# Nanobody design against a YciI-like protein from Salegentibacter

The starting design is a 121-residue nanobody (VHH) that sits against helices and a strand of a YciI-like protein from Salegentibacter. All structures here are computed, so every effect on binding is a prediction, not a measurement.

Target sequence, possibly one domain of the protein: MNYFILKYSLIPTYMEERGKYRDEHLKLAKDYAERGLLVIGGALADPADEAILVFKTESEKEVAEFARKDPYVQNGLIAKTEIRKWNVVIGNCFEG

Starting nanobody: QVQLVETGGGLVQPGGSLRLSCAASGFLSPEAAMGWARQVPGKGLEWVSYIYSDGSTKYQDSVKGRFTISRDNAKSTVYLQMNSLKPEDTAVYYCATLQYDPEKRTVEFSWGQGTQVTVSS

The predicted pose of the binder on its target:
């Protein structure tokens, strides 16, 4: 198991447009969290121009699958994704 | 790079059927999601259906029970069977893919040029 960051760059109108897709997005995120794969996630504030999601998965492939299934990505609310492996050194969330 | 070519559009009466096809050429990863979006006249782009590498499918509520998505991985082709067509299904239909590029570390969205579907008496 490894830690990964999924970073979304949000479109400028994200807060206005997300309502149509938010329930489905949160259902996907909740499913991954209940399976122990999504550790923590949320949008940045002031401005809400990025979202950061932290995953604990075998590989980046599981993170890419989340993004492919995400209605925010499917419907163009995400200008760019980026997936990076994260070498976690300290904190309460990196334990297996 | 992937190139996507849609076929199967046309003019059909309400209640009729059409089958759209989209052939991918170039690189398409086995984990790619494939699907369809549509541009309805006077409205924005909206997703219609996706099929994932594990065979699972997703449909917009307005097309559930009428449209069926499928894929033939050997031909790198996705299909949309559209039954019980209504005038509100009139749109340009675009094939789409979502696939991970490990060099750019991004999930990339690609689409084709579109095919016109017109449902009219």
């Amino acid at each position: 198991m490894n830690y990964f960051i999924l970073k979304y760059s949000l479109i400028p109108t994200y807060m206005e447009e997300r309502g149509k897709y938010r329930d489905e997005h949160l259902k996907l995120a909740k499913d991954y969290a209940e399976r122990g794969l999504l550790v923590i996630g949320g949008a940045l504030a002031d401005p809400a121009d990025e979202a950061i999601l932290v995953f604990k998965t075998e590989s980046e492939k599981e993170v890419a699958e989340f993004a492919r299934k995400d209605p925010y990505v499917q419907n163009g609310l995400i200008a760019k994704t980026e997936i990076r492996k994260w070498n976690v050194v300290i904190g309460n969330c990196f334990e297996g | 790079q992937v190139q996507l070519v849609e076929t199967g559009g046309g003019l059909v009466q309400p209640g009729g059927s059409l089958r759209l096809s989209c052939a991918a050429s170039g690189f398409l990863s086995p984990e790619a999601a494939m699907g369809w979006a549509r541009q309805v006249p006077g409205k924005g782009l909206e997703w219609v259906s996706y099929i994932y590498s594990d065979g699972s499918t997703k449909y917009q509520d307005s097309v559930k029970g009428r449209f069926t998505i499928s894929r033939d991985n050997a031909k790198s082709t996705v299909y949309l069977q559209m039954n019980s067509l209504k005038p509100e299904d009139t749109a340009v239909y675009y094939c789409a893919t979502l696939q991970y590029d490990p060099e750019k570390r991004t999930v990339e969205f690609s689409w084709g040029q579109g095919t016109q579907v017109t449902v009219s008496s």

Numbering is sequential along each chain, with no antibody scheme. The binder's CDR3 lies across the target's helix at E60 to R68 and makes backbone hydrogen bonds to its strand at T81 and I83. CDR2 gathers around target K69 and Q74 and reaches E24. CDR1 meets target K61 and R68, while the binder's framework residue W47 rests on target N75.

Each step mutates the best binder so far, the incumbent, and is compared with it.

## Step 1: P102Y and F109K

Both positions are in CDR3. P102 has no steady contact with the target, and F109 only grazes target Q74. As a result of P102Y and F109K, a great deal of predicted affinity is gained, and this variant becomes the incumbent.

Y102 packs against target E60 and K61, and K109 hydrogen-bonds to the backbone of target Q74. The binder's Y100 also gains a hydrogen bond to E60. Two underused positions now engage the target, which probably explains the gain, though this step cannot divide the credit.

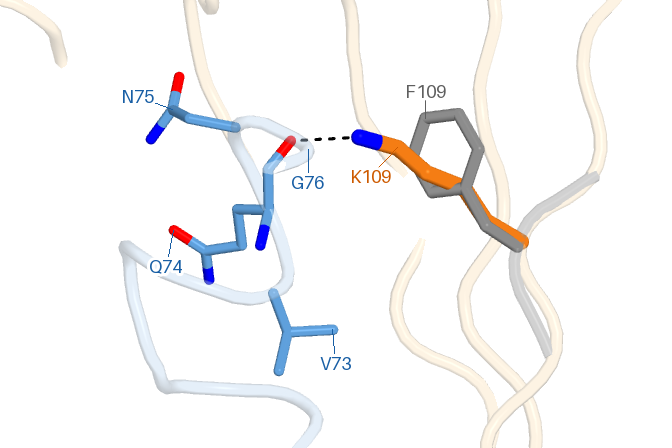
F109K beside target V73, Q74, N75 and G76, with the old side chain gray, the new one orange and target residues blue. The close-ups each come from a single predicted structure, whose polar contacts are dashed; the text follows the consensus of the predictions, so the two can differ.

## Step 2: E31L, D54E and Y100V

E31 in CDR1 forms a salt bridge with target K61 and a backbone hydrogen bond to R68. D54 in CDR2 pairs with target K69, close to the like-charged E65. Y100 in CDR3 packs on target E60, A64 and I83 and hydrogen-bonds to E60. This variant, modeled against the target, shows a large loss in affinity, so the incumbent stays.

No reliable pose emerges. Losing both a charge and a well-packed ring could be responsible.

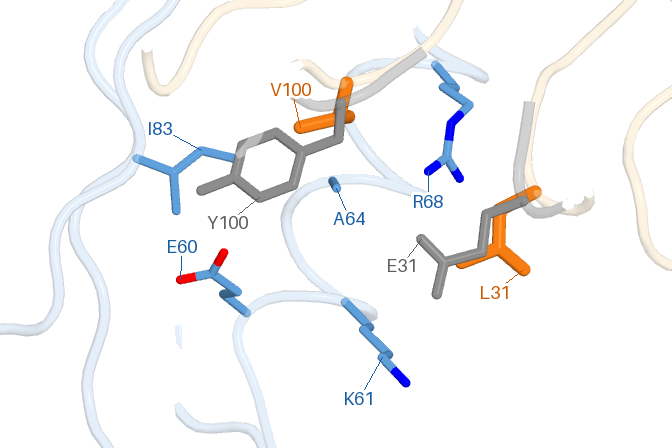
Y100V and E31L with target E60, K61, A64, R68 and I83.

## Step 3: K58R and L98S

K58 in CDR2 forms a salt bridge with target E24 and a hydrogen bond to Q74, while L98 in CDR3 leans on target R68. Swapping in K58R and L98S is predicted to leave the nanobody a much weaker binder, and both are dropped.

R58 keeps the lysine's partners and adds a hydrogen bond to the backbone of target K69. S98 still touches R68, now joined by the binder's V107. These contacts do not explain the loss, although serine offers less nonpolar surface than leucine.

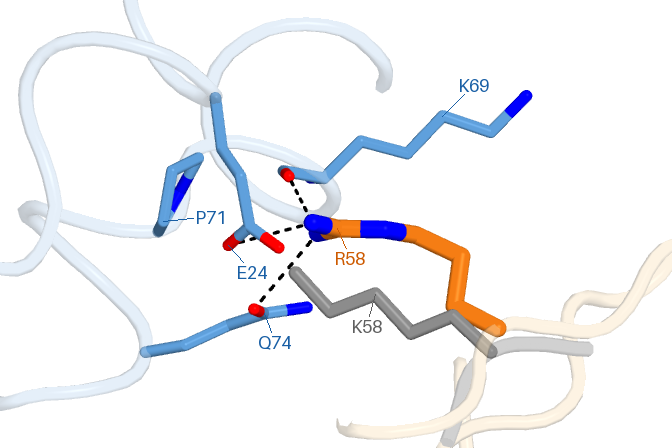
K58R with target E24, K69, P71 and Q74.

## Step 4: R105G

R105 in CDR3 makes a backbone-to-backbone hydrogen bond with target I83 and packs along R84, despite their shared positive charge. As a result of R105G, much of the predicted affinity is lost, and the arginine stays.

G105 keeps the backbone bond but loses the packing. The binder's Y100 loses its hydrogen bond to target E60, and V107 rearranges against target T81. Arginine's long side chain seems worth more than the repulsion costs, and glycine may also loosen the loop.

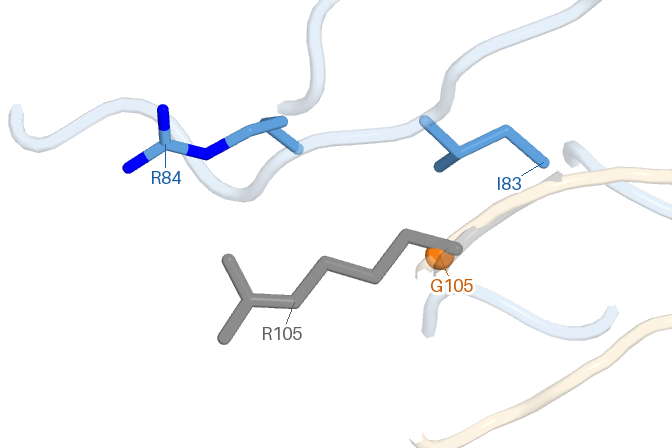
R105G with target I83 and R84.

## Step 5: Y102L

Y102 in CDR3 lies against target E60 and K61. Variant Y102L shows a large loss in computed affinity and is set aside.

Leucine only brushes E60 and no longer packs on K61. A broad ring probably covers the carbon-rich stems of these charged residues better than a shorter, branched side chain can.

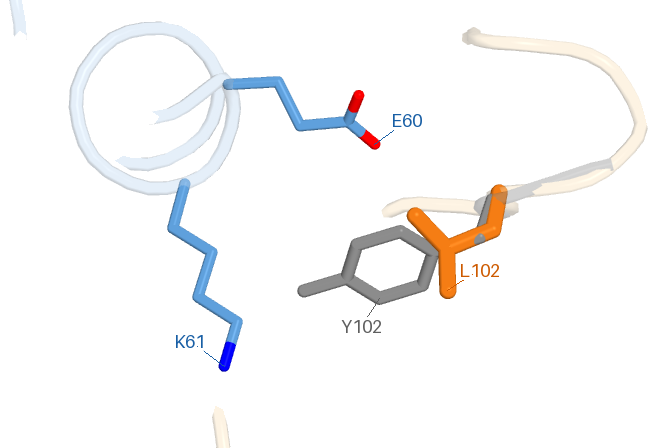
Y102L with target E60 and K61.

## Step 6: Y52L and Y100N

Y52 in CDR2 packs on target K69 and hydrogen-bonds to Q74. Y100 in CDR3 covers target E60, A64 and I83, with a hydrogen bond to E60. Swapping in Y52L and Y100N is expected to make a far weaker binder, so the incumbent stands.

The variant cannot be placed with confidence. Each loop gives up a ring that combines packing with hydrogen bonding, and either loss could matter.

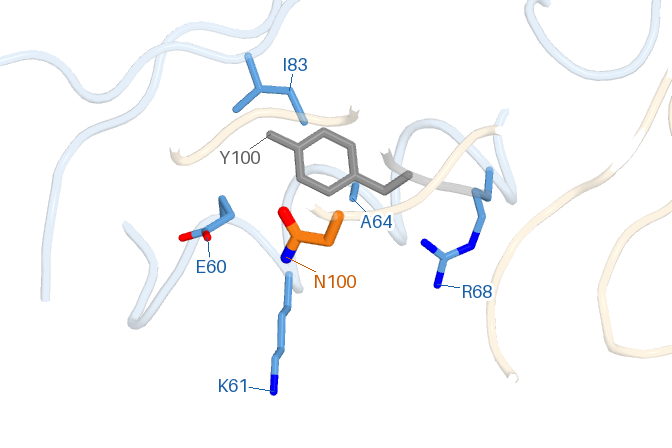
Y100N with target E60, K61, A64, R68 and I83.

## Step 7: S56E, D101N and T106S

S56 in CDR2 barely reaches target K69. In CDR3, D101 has no steady target contact, and T106 hydrogen-bonds to target T81, including its backbone. As a result of these mutations, predicted affinity is gained, and all three enter the incumbent.

E56 forms a salt bridge with K69, which already pairs with the binder's D54. S106 preserves the bonds to T81, and N101 stays off the target. The new salt bridge is the most visible explanation, but it is not tested alone.

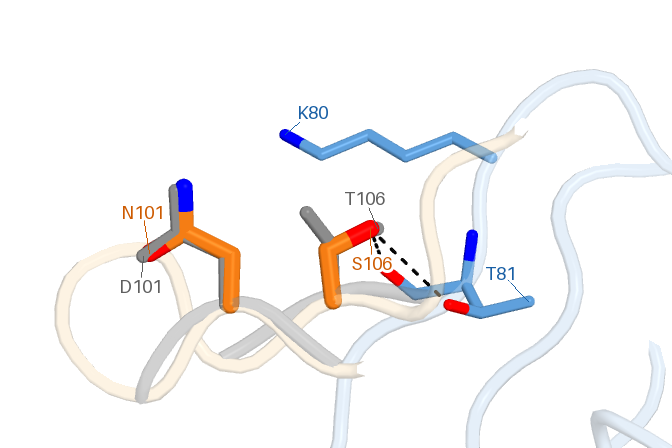
T106S and D101N with target K80 and T81.

## Step 8: P30S and E103R

Neither P30 in CDR1 nor E103 in CDR3 touches the target steadily. The double variant, modeled against the target, shows a loss in affinity and is not kept.

The new residues make no steady contact either, but the binder's E31 stops packing on target K61. The effect may be indirect: proline could hold CDR1 in shape, and the charge reversal could disturb CDR3.

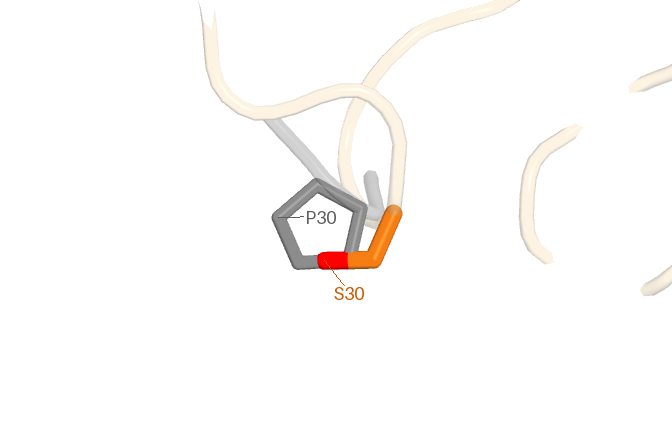
P30S, with no target residue near enough to be drawn.

## Step 9: L98F and Y100F

In CDR3, L98 rests on target R68, and Y100 on target E60, A64 and I83. Swapping in both phenylalanines is predicted to weaken binding greatly, and the incumbent is unchanged.

F98 touches R68 and also target V73 and Q74, F100 keeps the tyrosine's packing partners, and the binder's V107 gains R68. However, the binder's E31 and Y102 both stop packing on target K61. The extra bulk at 98 may shift the fit, or the missing hydroxyl at 100 may matter.

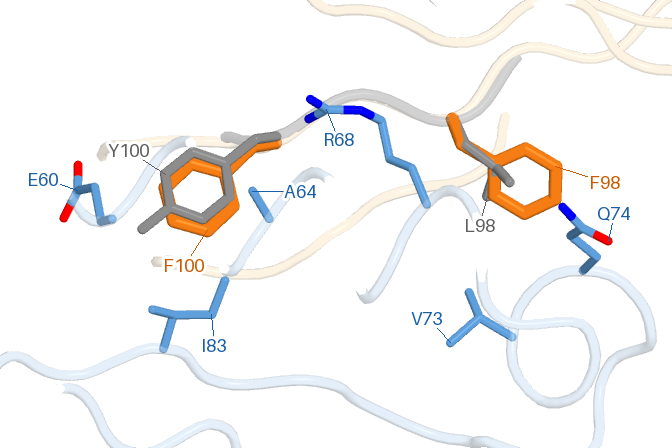
Y100F and L98F with target E60, A64, R68, V73, Q74 and I83.

## Step 10: Y50F, D54S and R105I

In CDR2, Y50 packs on target Q74, and D54 pairs with K69 near E65. R105 in CDR3 bonds to the backbone of target I83 and lies along R84. As a result of these three mutations, predicted affinity falls sharply, and none is carried forward.

There is no dependable pose to inspect. Serine cannot form the salt bridge, and β-branched isoleucine may fit poorly against R84, but the cause is unresolved.

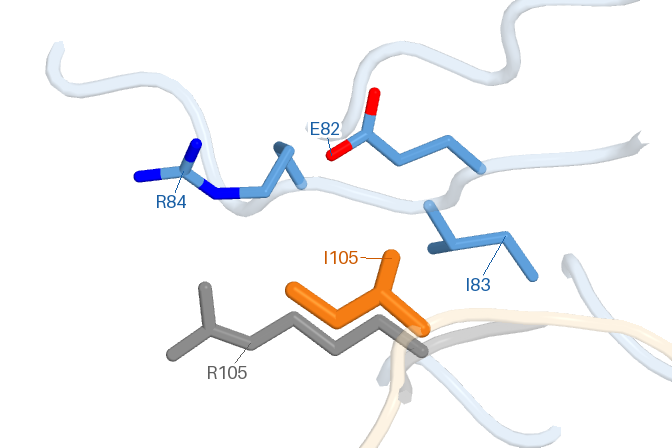
R105I, laid onto the earlier design's pose, with target E82, I83 and R84.

## Step 11: Y50N, Y100W and V107T

Y50 in CDR2 touches target Q74. In CDR3, Y100 covers target E60, A64 and I83, while V107 packs on target A64 and A67 and makes a backbone hydrogen bond to T81. This variant shows a large loss in modeled affinity, so the incumbent remains.

Its pose is uncertain. Tryptophan may crowd its site, and threonine would bring a polar group to a nonpolar patch of alanines.

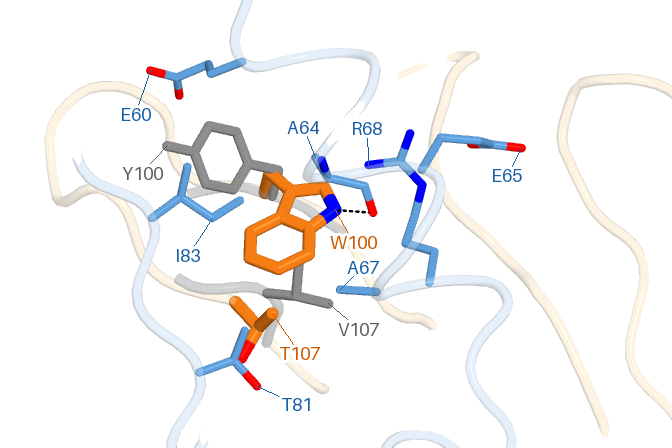
Y100W and V107T with target E60, A64, E65, A67, R68, T81 and I83.

## Step 12: E56W, K58D and Y100F

In CDR2, E56 forms a salt bridge with target K69, which K58 only skims in this model. Y100 in CDR3 packs on target E60, A64 and I83. Swapping in all three mutations is expected to leave a much weaker binder, and they are discarded.

No convincing pose is found. Tryptophan removes a charge partner for K69, and aspartate brings negative charge toward target E24, so poorer charge matching is plausible.

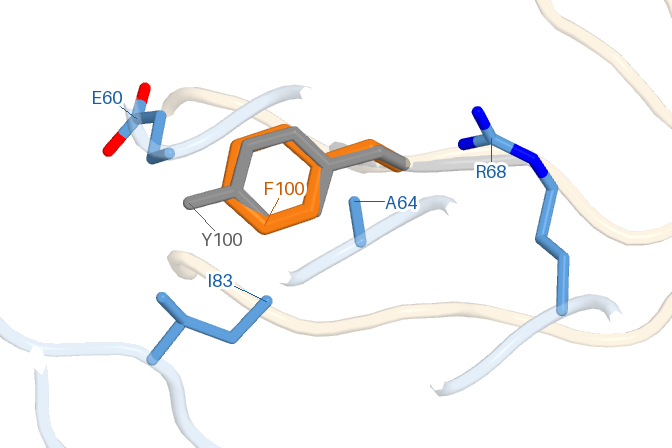
Y100F with target E60, A64, R68 and I83.

## Step 13: Y50S and L98V

Y50 in CDR2 lies against target Q74, and L98 in CDR3 against target R68. As a result of Y50S and L98V, a large amount of predicted affinity is lost, and the incumbent holds.

S50 hardly reaches Q74. V98 still touches R68, while the binder's V107 trades packing on target A64 for T81. Shrinking both side chains may leave the interface underfilled.

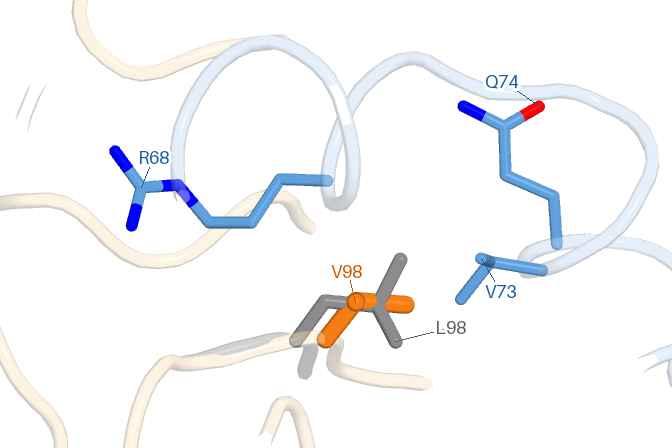
L98V with target R68, V73 and Q74.

## Step 14: Y50L

Y50 in CDR2 packs against target Q74. Variant Y50L shows a gain in computed affinity and becomes the incumbent.

Leucine keeps the packing on Q74. The binder's V107 picks up target R68, while its A33 loses R68 and its W47 loses target N75. The contacts alone do not settle the reason, but a medium-sized nonpolar side chain may fill this space while letting the binder seat better.

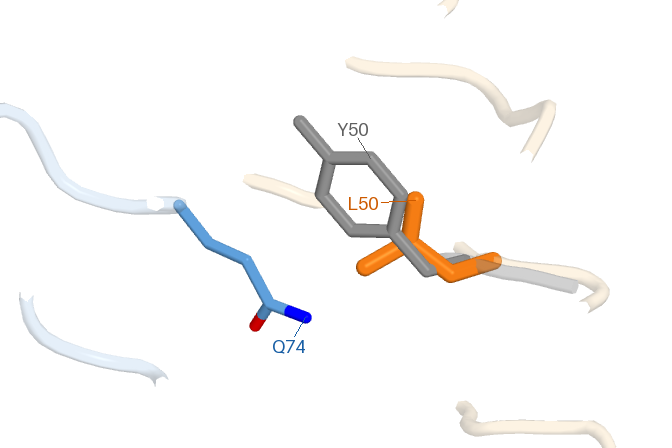
Y50L with target Q74.

## Step 15: Y102K and S106H

In CDR3, Y102 packs on target E60 and K61, and S106 hydrogen-bonds to target T81. Swapping in Y102K and S106H is predicted to leave a weaker binder, so neither is kept.

K102 forms a salt bridge with E60 and a hydrogen bond to the backbone of target I83, but H106 only grazes target A79 and T81. The binder's Y100 loses its bond to E60 and gains contacts with T81 and the I83 backbone. Its R105 nears the like-charged target K80, L98 leaves target R68, and W47 stops packing on target Q74. The new bonds apparently do not repay this rearrangement.

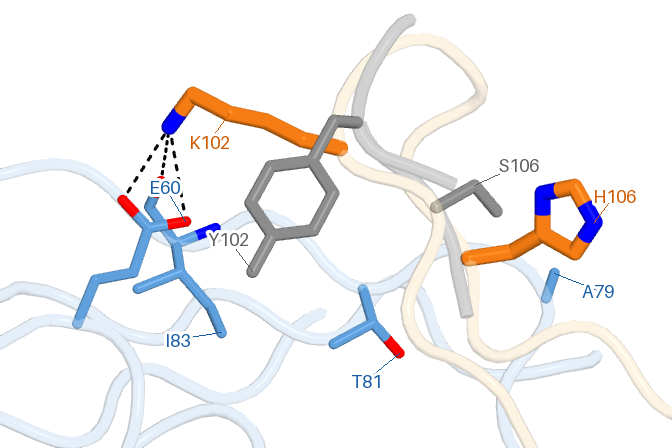
Y102K and S106H with target E60, A79, T81 and I83, the old binder laid onto the new pose.

## Step 16: A32P, Y52H and Y100G

A32 in CDR1 lightly touches target R68. Y52 in CDR2 engages target K69 and Q74, and Y100 in CDR3 engages target E60, A64 and I83. As a result of these mutations, predicted affinity drops steeply, and the incumbent stays.

The model gives no trustworthy pose. Glycine removes the packing side chain at 100 altogether, though the other changes could also contribute.

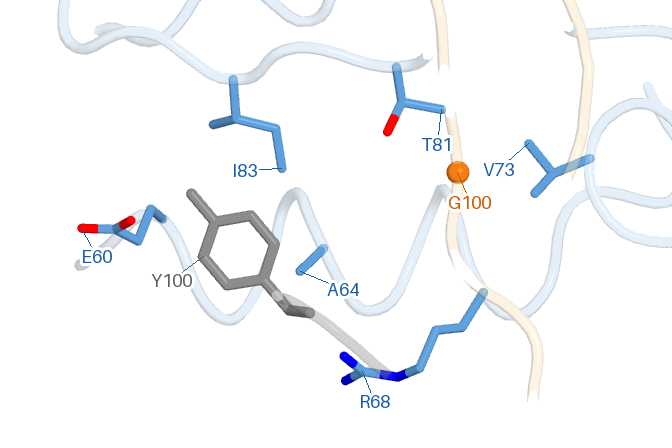
Y100G, laid onto the earlier design's pose, with target E60, A64, R68, V73, T81 and I83.

## Step 17: Y52V and K109P

Y52 in CDR2 packs on target K69 and hydrogen-bonds to Q74, whose backbone accepts a hydrogen bond from K109 in CDR3. The double variant shows a large loss in modeled affinity and is dropped.

V52 barely meets Q74, and P109 has no steady target contact. The binder's W47 also loses Q74, and E31 loses its salt bridge with target K61, although L98 gains target V73. Dismantling the bonds around Q74 is a likely cause.

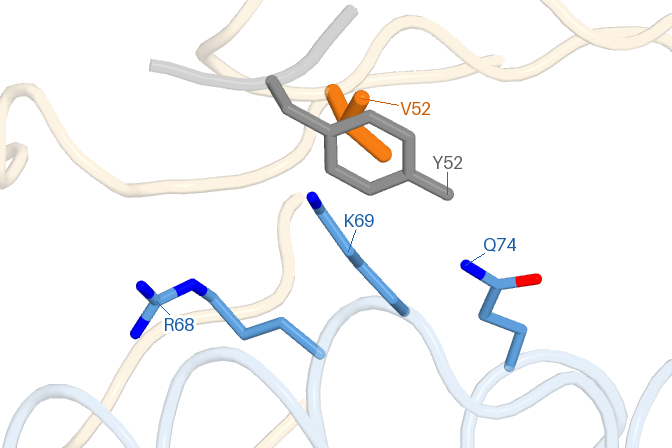
Y52V with target R68, K69 and Q74.

## Step 18: L50R and Y100W

L50 in CDR2 packs on target Q74. Y100 in CDR3 covers target E60, A64 and I83 and hydrogen-bonds to E60. Swapping in L50R and Y100W is expected to make a far weaker binder, leaving the incumbent in place.

No pose is well supported. Both replacements are larger and may crowd the interface, and arginine adds charge where a nonpolar residue sat.

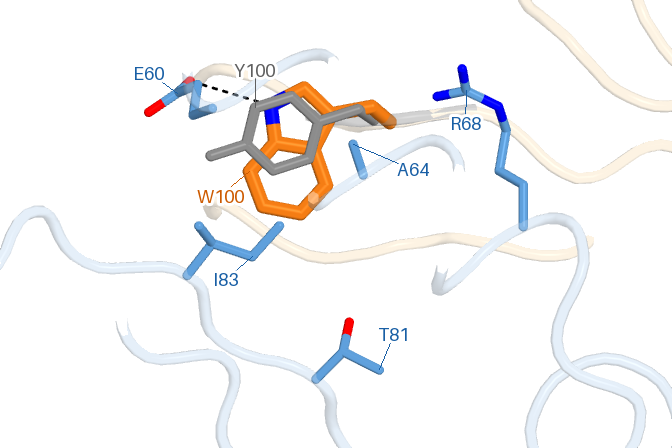
Y100W with target E60, A64, R68, T81 and I83.

## Step 19: E31H and K109F

E31 in CDR1 forms a salt bridge with target K61 and a backbone hydrogen bond to R68. K109 in CDR3 bonds to the backbone of target Q74. As a result of E31H and K109F, much predicted affinity is lost, and both are discarded.

H31 keeps only the backbone bond, and F109 packs on target V73 and Q74 without hydrogen bonding. The binder's L98 loses Q74, and V107 loses R68. Nonpolar packing seems a poor substitute for the lost polar links.

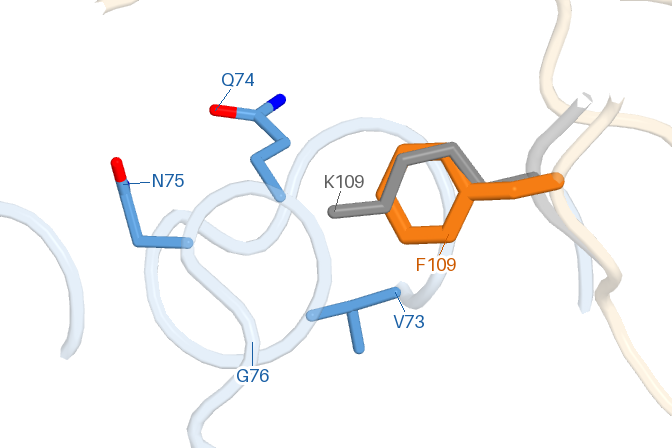
K109F with target V73, Q74, N75 and G76.

## What the target wants from a binder

The best design is the incumbent from step 14, carrying Y50L, S56E, D101N, P102Y, T106S and F109K. It is predicted to bind far better than the starting design, and its interface is modeled with confidence.

Final nanobody: QVQLVETGGGLVQPGGSLRLSCAASGFLSPEAAMGWARQVPGKGLEWVSLIYSDGETKYQDSVKGRFTISRDNAKSTVYLQMNSLKPEDTAVYYCATLQYNYEKRSVEKSWGQGTQVTVSS

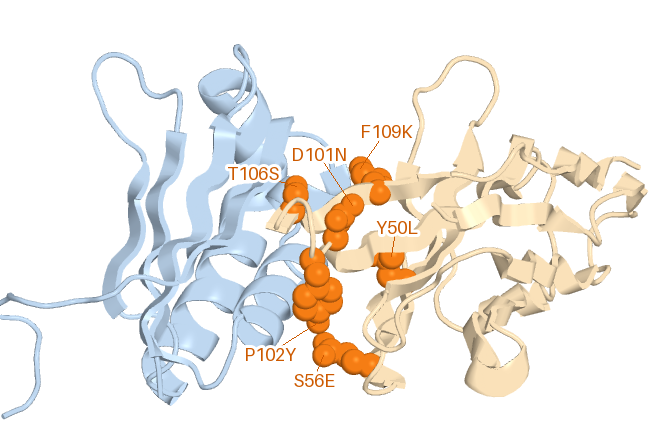
The whole final complex, target pale blue and binder pale orange, with side chains that differ from the start shown as orange spheres.

Along the target's helix, the predictions favor tyrosine at binder position 102, over E60 and K61, and at 100, over E60, A64 and nearby I83. Every variant replacing Y100 fares much worse, though each carries other mutations. The binder's L98 and V107 supply moderate nonpolar bulk against target R68, with V107 also covering A64 and A67.

At the target's strand, the models favor backbone hydrogen bonds from binder positions 105 and 107, arginine at 105 packed along target R84, and a small hydroxyl side chain at 106 for target T81.

Around target Q74, they favor leucine at binder position 50 for packing, with hydrogen bonds from the binder's W47, Y52, K58 and K109. Matched charges complete the interface: binder E31 with target K61, binder D54 and E56 with target K69, and binder K58 with target E24.

The predictions argue against leucine at 102 and glycine at 105, each tested alone. With less certainty, they also disfavor removing salt bridges, replacing Y52 or resizing L98. Extra contacts are no guarantee of a predicted gain, and even residues away from the target may help hold the loops in place.